# Nanobody recognition of a branched-chain amino acid permease protein

The target was a branched-chain amino acid transport system permease protein from Actinomycetes, possibly a single domain of it.

Target sequence: MAANEDRLVDKQLQVYEDWSAKHRRMIRSLITDELIEEHCKRPLGQHSDDLERVLQYFRRQPQAGKYIGVMTRPWAEYRIGVLSGVRGQPAKILDDETFPTEEAVLHGIFLRRVRDLKGE

Starting nanobody (VHH) sequence: QVQLQESGGGLVQAGGSLRLSCAASGRIFSLYAFGWFRQAPGKEREFVAAISWSGKTRYDADSVKGRFAISRDNAKNTVYLQMNSLKPEDTAVYYCAAGLVSGGYGKPELYDYWGQGTQVTVSS

Computed backbone of the complex, before any changes:
């Protein structure tokens, strides 16, 4: 009984891991220089189907380690922060790189998410 | 595909200056960050300088100490490294690298494309 339940749990975990790997590869395959250029030019607003799929994939990731834009001077300076995933803990500023607009920091975050995806 | 070709290396006396160039061809130059790395014989490759897609610069403070300046010319698809007050310790092969990165500029594994390198030799 217990050995059969352990084997069933192992099979379910393996299927989930296989699906997750296939999903990541599919998302990675959508990311071309042209897609990155699209995001660079228009980080906010209406996107192509492929870019929207990539952005939705990034939004669905766990909160711990998630990149966010942090306004460090009102409407004049933004930085990239990283969420801890613990409610009530503030985001940690990642480094001293600064961005003059929300759109610029969103593109910087996008590039980091793309790099992380390639490294998986 | 991005193809990178360094030039401008050579032999120079200590205290002198050189300007390295990195001509880039292929895809959209303005989307890429560029880095300069160097490797002396028997040593590991080390970070020198980088310039982001948005034009922000980073330097390895210990090795360059305000002596080097990186710049980019998007119209010419070229990245430059101006090296001043050269020392014999700067002798190395200098490599240009390109990647779609934001942050972590000193990590060579984040760059997807590399040039063949150009030799810089600083004599005392």
């Amino acid at each position: 009984m217990a050995a059969n339940e352990d084997r069933l749990v192992d099979k379910q975990l393996q299927v989930y891991e296989d699906w997750s790997a296939k999903h990541r590869r599919m998302i990675r395959s959508l990311i071309t220089d042209e897609l990155i250029e699209e995001h660079c030019k228009r980080p906010l607003g209406q996107h192509s189907d492929d870019l929207e799929r990539v952005l939705q994939y990034f939004r669905r990731q766990p909160q711990a380690g998630k990149y966010i834009g942090v306004m460090t001077r009102p409407w004049a300076e933004y930085r990239i922060g990283v969420l801890s995933g613990v409610r009530g803990q503030p985001a940690k500023i990642l480094d001293d790189e600064t961005f003059p607009t929300e759109e610029a920091v969103l593109h910087g975050i996008f590039l980091r998410r793309v790099r992380d995806l390639k490294g998986e | 595909q991005v193809q990178l070709q360094e030039s401008g290396g050579g032999l120079v006396q200590a205290g002198g200056s050189l300007r390295l160039s990195c001509a880039a061809s292929g895809r959209i130059f303005s989307l890429y960050a560029f880095g300069w790395f160097r490797q002396a014989p028997g040593k590991e490759r080390e970070f020198v300088a980088a310039i982001s897609w948005s034009g922000k610069t980073r330097y390895d403070a210990d090795s360059v100490k305000g002596r080097f300046a990186i710049s980019r010319d998007n119209a010419k698809n070229t990245v430059y490294l101006q090296m001043n007050s050269l020392k014999p310790e700067d002798t190395a092969v200098y490599y240009c690298a390109a990647g779609l990165v934001s942050g972590g500029y000193g990590k060579p594994e984040l760059y997807d494309y590399w040039g063949q390198g150009t030799q810089v030799t600083v004599s005392s």

The site comprised a largely acidic helical stretch of the target (D33 to C40), a second helix (A104 to R115), a loop (D95 to P100) and the strand residue I80. Numbering is sequential along each chain and follows no antibody scheme. All structures and binding effects described here are model predictions, not experimental observations. Each round edited the nanobody and was compared with the best design so far, called the reference.

## CDR2 and CDR3 at the target's loop and second helix

Round 1 made S102E and L110E in CDR3, and predicted affinity fell sharply. The variant could not be placed reliably on the target. Nanobody S102 had fitted against target G108 and L111, with a backbone hydrogen bond to R112, while nanobody L110 had rested on target R115. Despite the nearby arginines, glutamate may have been too large for the first position or too polar for the second.

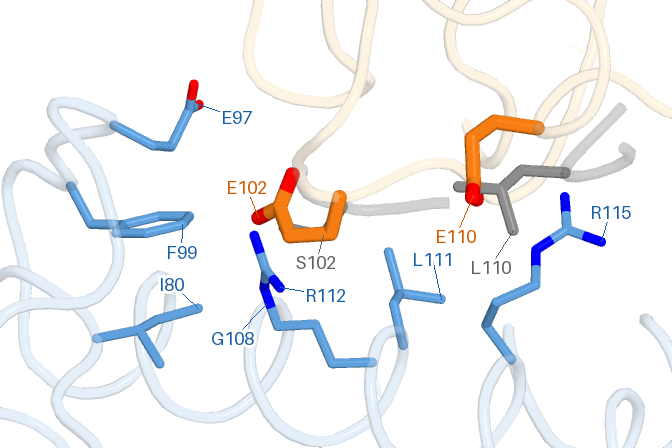
S102E and L110E near target G108, L111, R112 and R115, with old side chains in gray, new ones in orange and target residues in blue. Only one of the repeated predictions is pictured each time, with dashes for its possible hydrogen bonds; the text follows the consensus of the predictions, so the two can differ.

Round 2 combined S54T in CDR2 with V101I in CDR3. Predicted binding was improved, and the variant became the reference. Serine 54 had made no steady contact, whereas threonine grazed target T98, F99 and P100. Isoleucine 101, like valine, only brushed target L111, and nanobody R27 lost its salt bridge to target D33. These contacts offered little explanation for the gain.

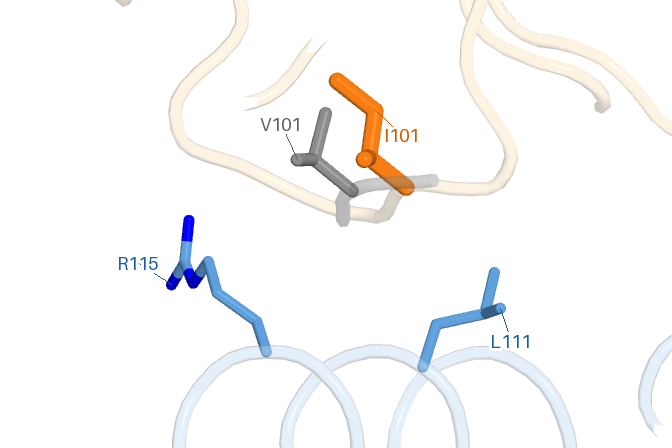
V101I beside target L111 and R115.

Round 3 introduced K56Y in CDR2 and L110W in CDR3, which were predicted to stabilize the complex and were carried forward. Lysine 56 had hydrogen-bonded to target T98; tyrosine instead lay against D96 and E97 and hydrogen-bonded to D96. Tryptophan 110 kept leucine's contact with target R115 and gained a backbone hydrogen bond to it, as nanobody G103 lost one. Nanobody T54 also settled against target P100. Either ring may have helped by covering the hydrocarbon stem of a charged side chain.

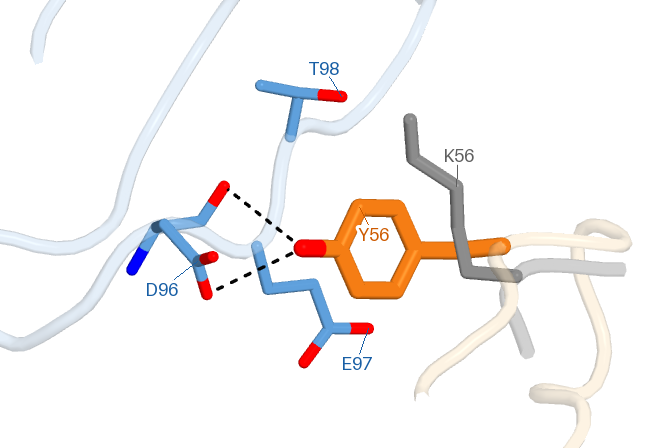
K56Y with target D96, E97 and T98.

## CDR1, CDR2 and CDR3 across the two helices

In round 4, L31K in CDR1 and I101W in CDR3 greatly reduced predicted binding. Leucine 31 had lain against target E37 and C40, but lysine kept only C40 and formed no salt bridge. Tryptophan 101 remained peripheral, while its neighbors L100 and S102 lost contact with target D33 and L111, respectively. Charge in a nonpolar contact, or bulk that displaced CDR3, could have been responsible.

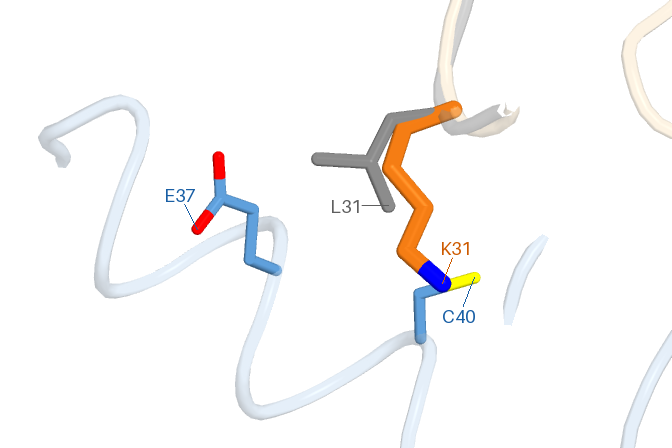
L31K next to target E37 and C40.

Round 5 paired Y56L with S102R, a combination predicted to destabilize the complex severely. No dependable binding arrangement emerged. The edits removed the tyrosine from the target loop and replaced a serine that, in this reference, also hydrogen-bonded to target E97. Both glutamate and arginine at 102 had now accompanied large losses, suggesting too little room beside target G108 for a long side chain of either charge.

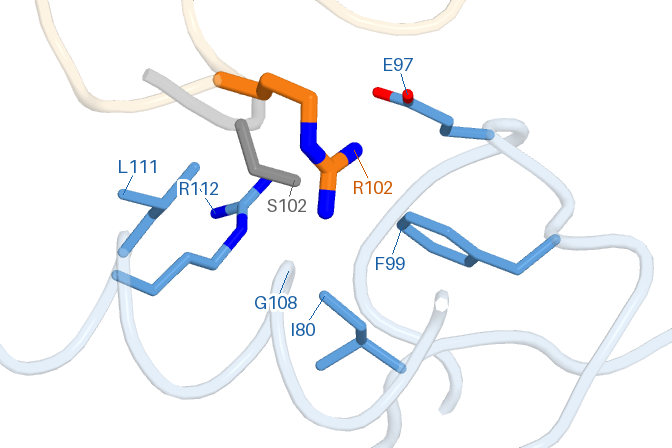
S102R among target I80, E97, F99, G108, L111 and R112.

Round 6 made L31E and, in CDR3, D112Y. Predicted affinity dropped steeply, and the binding position was again uncertain. Glutamate 31 would have brought a negative charge close to target E37, while tyrosine removed the salt bridge between nanobody D112 and target R115. Together with round 4, this hinted that position 31 preferred a hydrophobic residue.

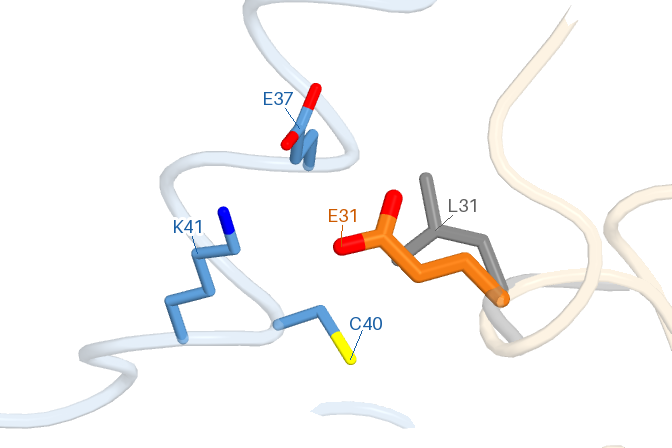
L31E, with the variant laid onto the earlier design's pose, near target E37, C40 and K41.

## CDR3 and the margins of the site

With E109F and D112S in round 7, predicted binding was essentially unchanged, so the reference stood. Neither side chain at nanobody position 109 engaged the target steadily. Serine 112 gave up the salt bridge to target R115, whose hydrogen bond to the nanobody backbone shifted from W110 to G103. The bridge thus appeared dispensable, making L31E or the bulk of tyrosine 112 likelier causes of the previous loss.

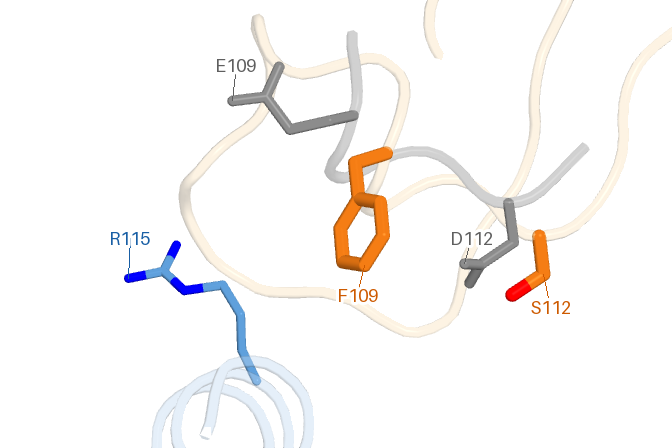
D112S and E109F with target R115.

Round 8 tested Y32F in CDR1 with I101P, and predicted affinity fell. Without its hydroxyl, nanobody residue 32 could no longer hydrogen-bond to target D33. Proline 101 stayed peripheral, but nanobody L100 lost target D33, and S102 exchanged its hydrogen bond to target E97 for one to the G108 backbone. Proline's restricted backbone may have reshaped CDR3.

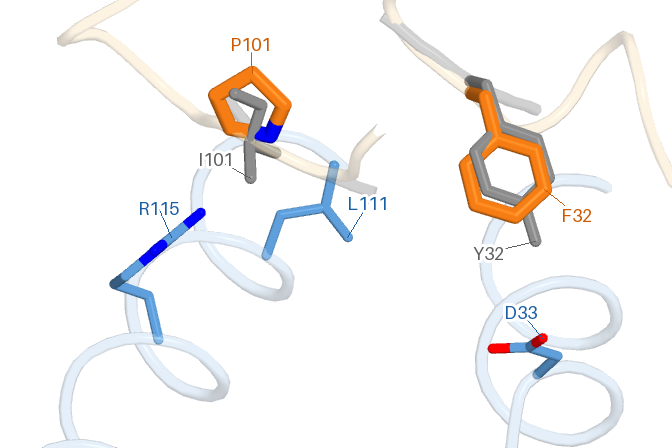
I101P and Y32F with target D33, L111 and R115.

Round 9 brought two CDR3 edits, G104R and Y113T, which left predicted affinity about level and were not kept. Arginine 104 formed a salt bridge with target D116, but also approached the positive R112 that glycine had skimmed, so attraction and repulsion may have cancelled. Threonine 113 lost only a faint contact with target D33.

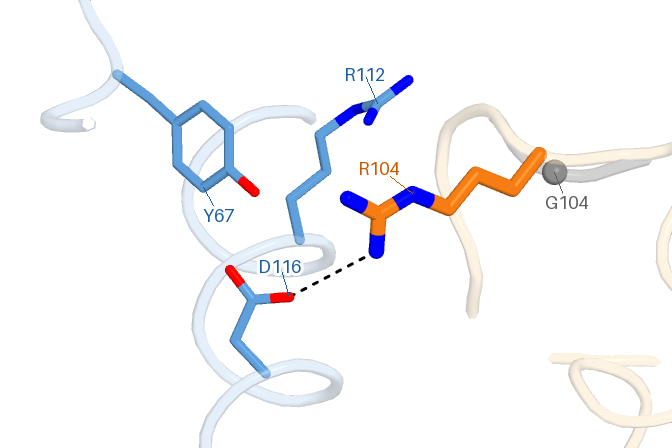
G104R near target Y67, R112 and D116.

In round 10, G103A and Y105S in CDR3 reduced predicted binding. Alanine 103 retained glycine's backbone hydrogen bond to target E97 and added nonpolar contact. Serine 105, however, lost both the packing and the hydrogen bond that tyrosine had made with E97. Nanobody S102 and W110 also lost backbone hydrogen bonds to the second helix. The missing ring was a plausible cause, although the added methyl at 103 could have shifted the loop.

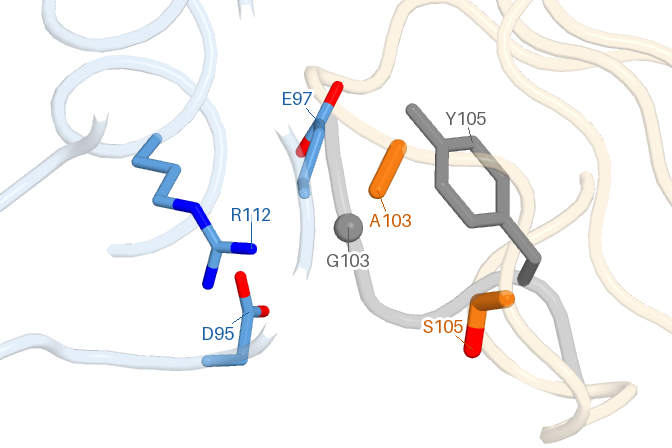
G103A and Y105S with target D95, E97 and R112.

## The acidic patches around target D33 and E97

Round 11 made I28L and L31I in CDR1. Predicted affinity rose, and this variant became the reference. Leucine 28 kept isoleucine's contact with target E37 and extended to D33, while isoleucine 31 still met target E37 and C40. Since both edits preserved size and hydrophobicity, the gain probably reflected a better fit to the helix.

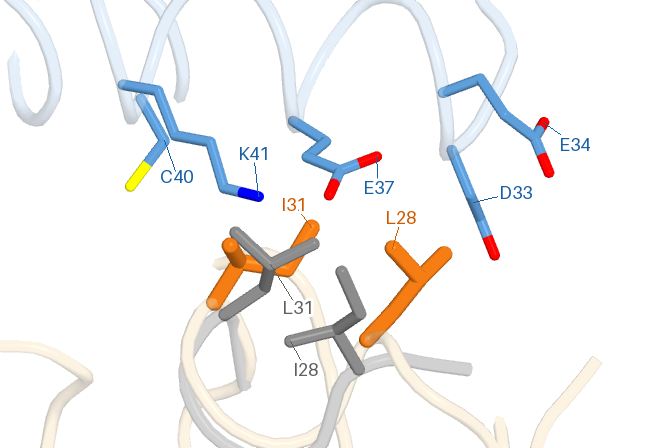
L31I and I28L along target D33, E34, E37, C40 and K41.

Round 12, with Y105W and Y113Q, produced no clear change in predicted binding and was not retained. Tryptophan 105 still covered target E97 but lacked tyrosine's hydrogen bond, and glutamine 113 made no steady contact. Elsewhere, nanobody Y56 and R58 gained polar contacts with target D96. Ring packing at 105 may have mattered more than the hydroxyl.

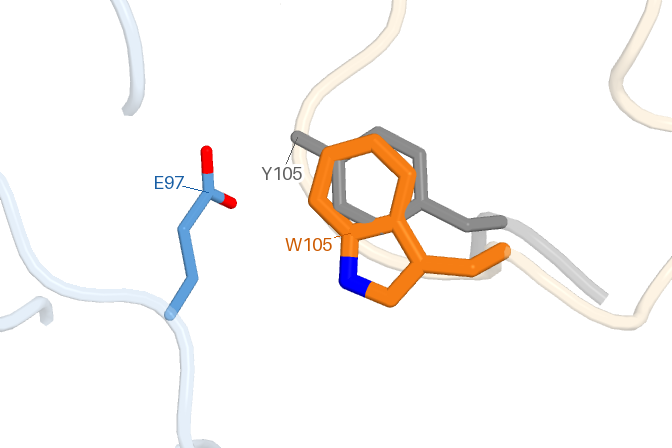
Y105W against target E97.

Round 13 combined Y32F with Y56L; predicted affinity held roughly steady, and the reference remained. Phenylalanine 32 again lacked the hydrogen bond to target D33. Tyrosine 56, which in this reference simply rested on target E97, gave way to a leucine contacting E97 and T98. Tolerance of both edits pointed toward I101P and S102R as the more damaging partners in rounds 8 and 5, although the reference had since changed.

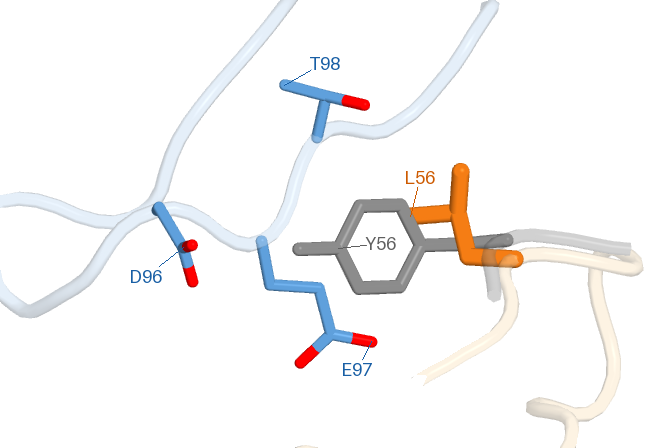
Y56L with target D96, E97 and T98.

In round 14, Y32N and Y56N were predicted to destabilize the complex greatly. The variant had no well-defined position on the target. Since phenylalanine and leucine had been tolerated at these positions, the small, polar asparagines probably supplied too little nonpolar surface at one or both.

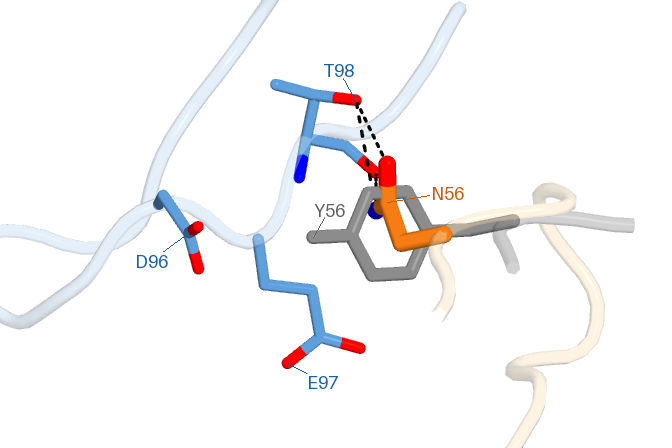
Y56N near target D96, E97 and T98.

Round 15 made L100I and Y105R in CDR3, and predicted binding was reduced. Isoleucine 100 preserved leucine's contacts with target D33 and I36. Arginine 105 replaced the tyrosine contacts with salt bridges to target D95 and E97, but came close to target R112 and R115. Nanobody S102 also lost target E97 and G108. Repulsion and the loss of the ring may have outweighed the new bridges.

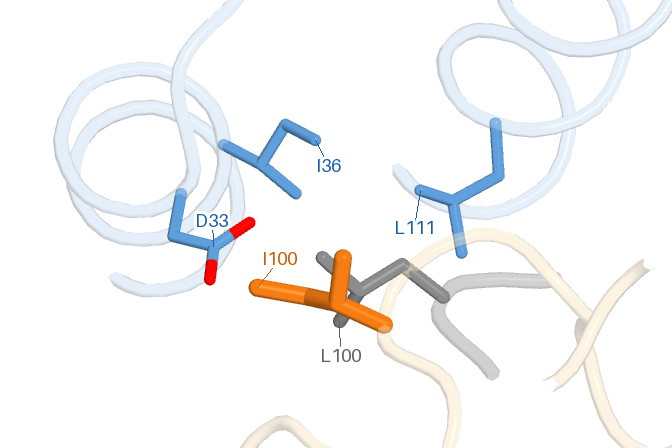
L100I with target D33, I36 and L111.

## The complete interface

The best design came from round 11 and carried I28L, L31I, S54T, K56Y, V101I and L110W. Its predicted binding was much improved over the start, and its interface was modelled with confidence.

Final nanobody sequence: QVQLQESGGGLVQAGGSLRLSCAASGRLFSIYAFGWFRQAPGKEREFVAAISWTGYTRYDADSVKGRFAISRDNAKNTVYLQMNSLKPEDTAVYYCAAGLISGGYGKPEWYDYWGQGTQVTVSS

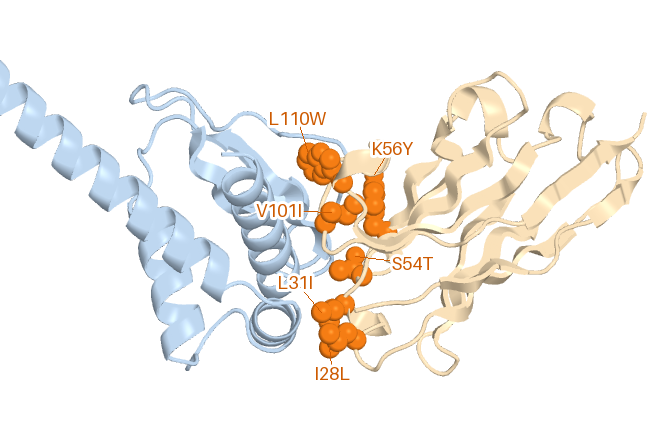
The final complex, with the target in pale blue, the nanobody in pale orange and side chains that differ from the start as orange spheres.

The predictions favored nonpolar coverage of this charged site, although paired edits left individual contributions uncertain. On the acidic helix, they favored aliphatic nanobody residues at 28, 31 and 100 against target D33, I36, E37 and C40, with an aromatic ring at 32 and R27 bridging to target E37. Along the target loop, they favored threonine 54 against P100, and tyrosine or leucine at 56 and an aromatic at 105 against E97.

At the second helix, nanobody W53, which was never varied, covered target F99, H107, G108 and L111. The favored CDR3 kept the small S102 and G103, both hydrogen-bonded to target E97, with tryptophan 110 against target R115. Nanobody positions 104, 109 and 113 appeared permissive.

The predictions disfavored designs with charge at 31, long charged residues at 102, tryptophan or proline at 101, asparagines at 32 and 56 together, or serine or arginine at 105. New salt bridges brought no predicted gain when the added arginine also approached the target's own arginines.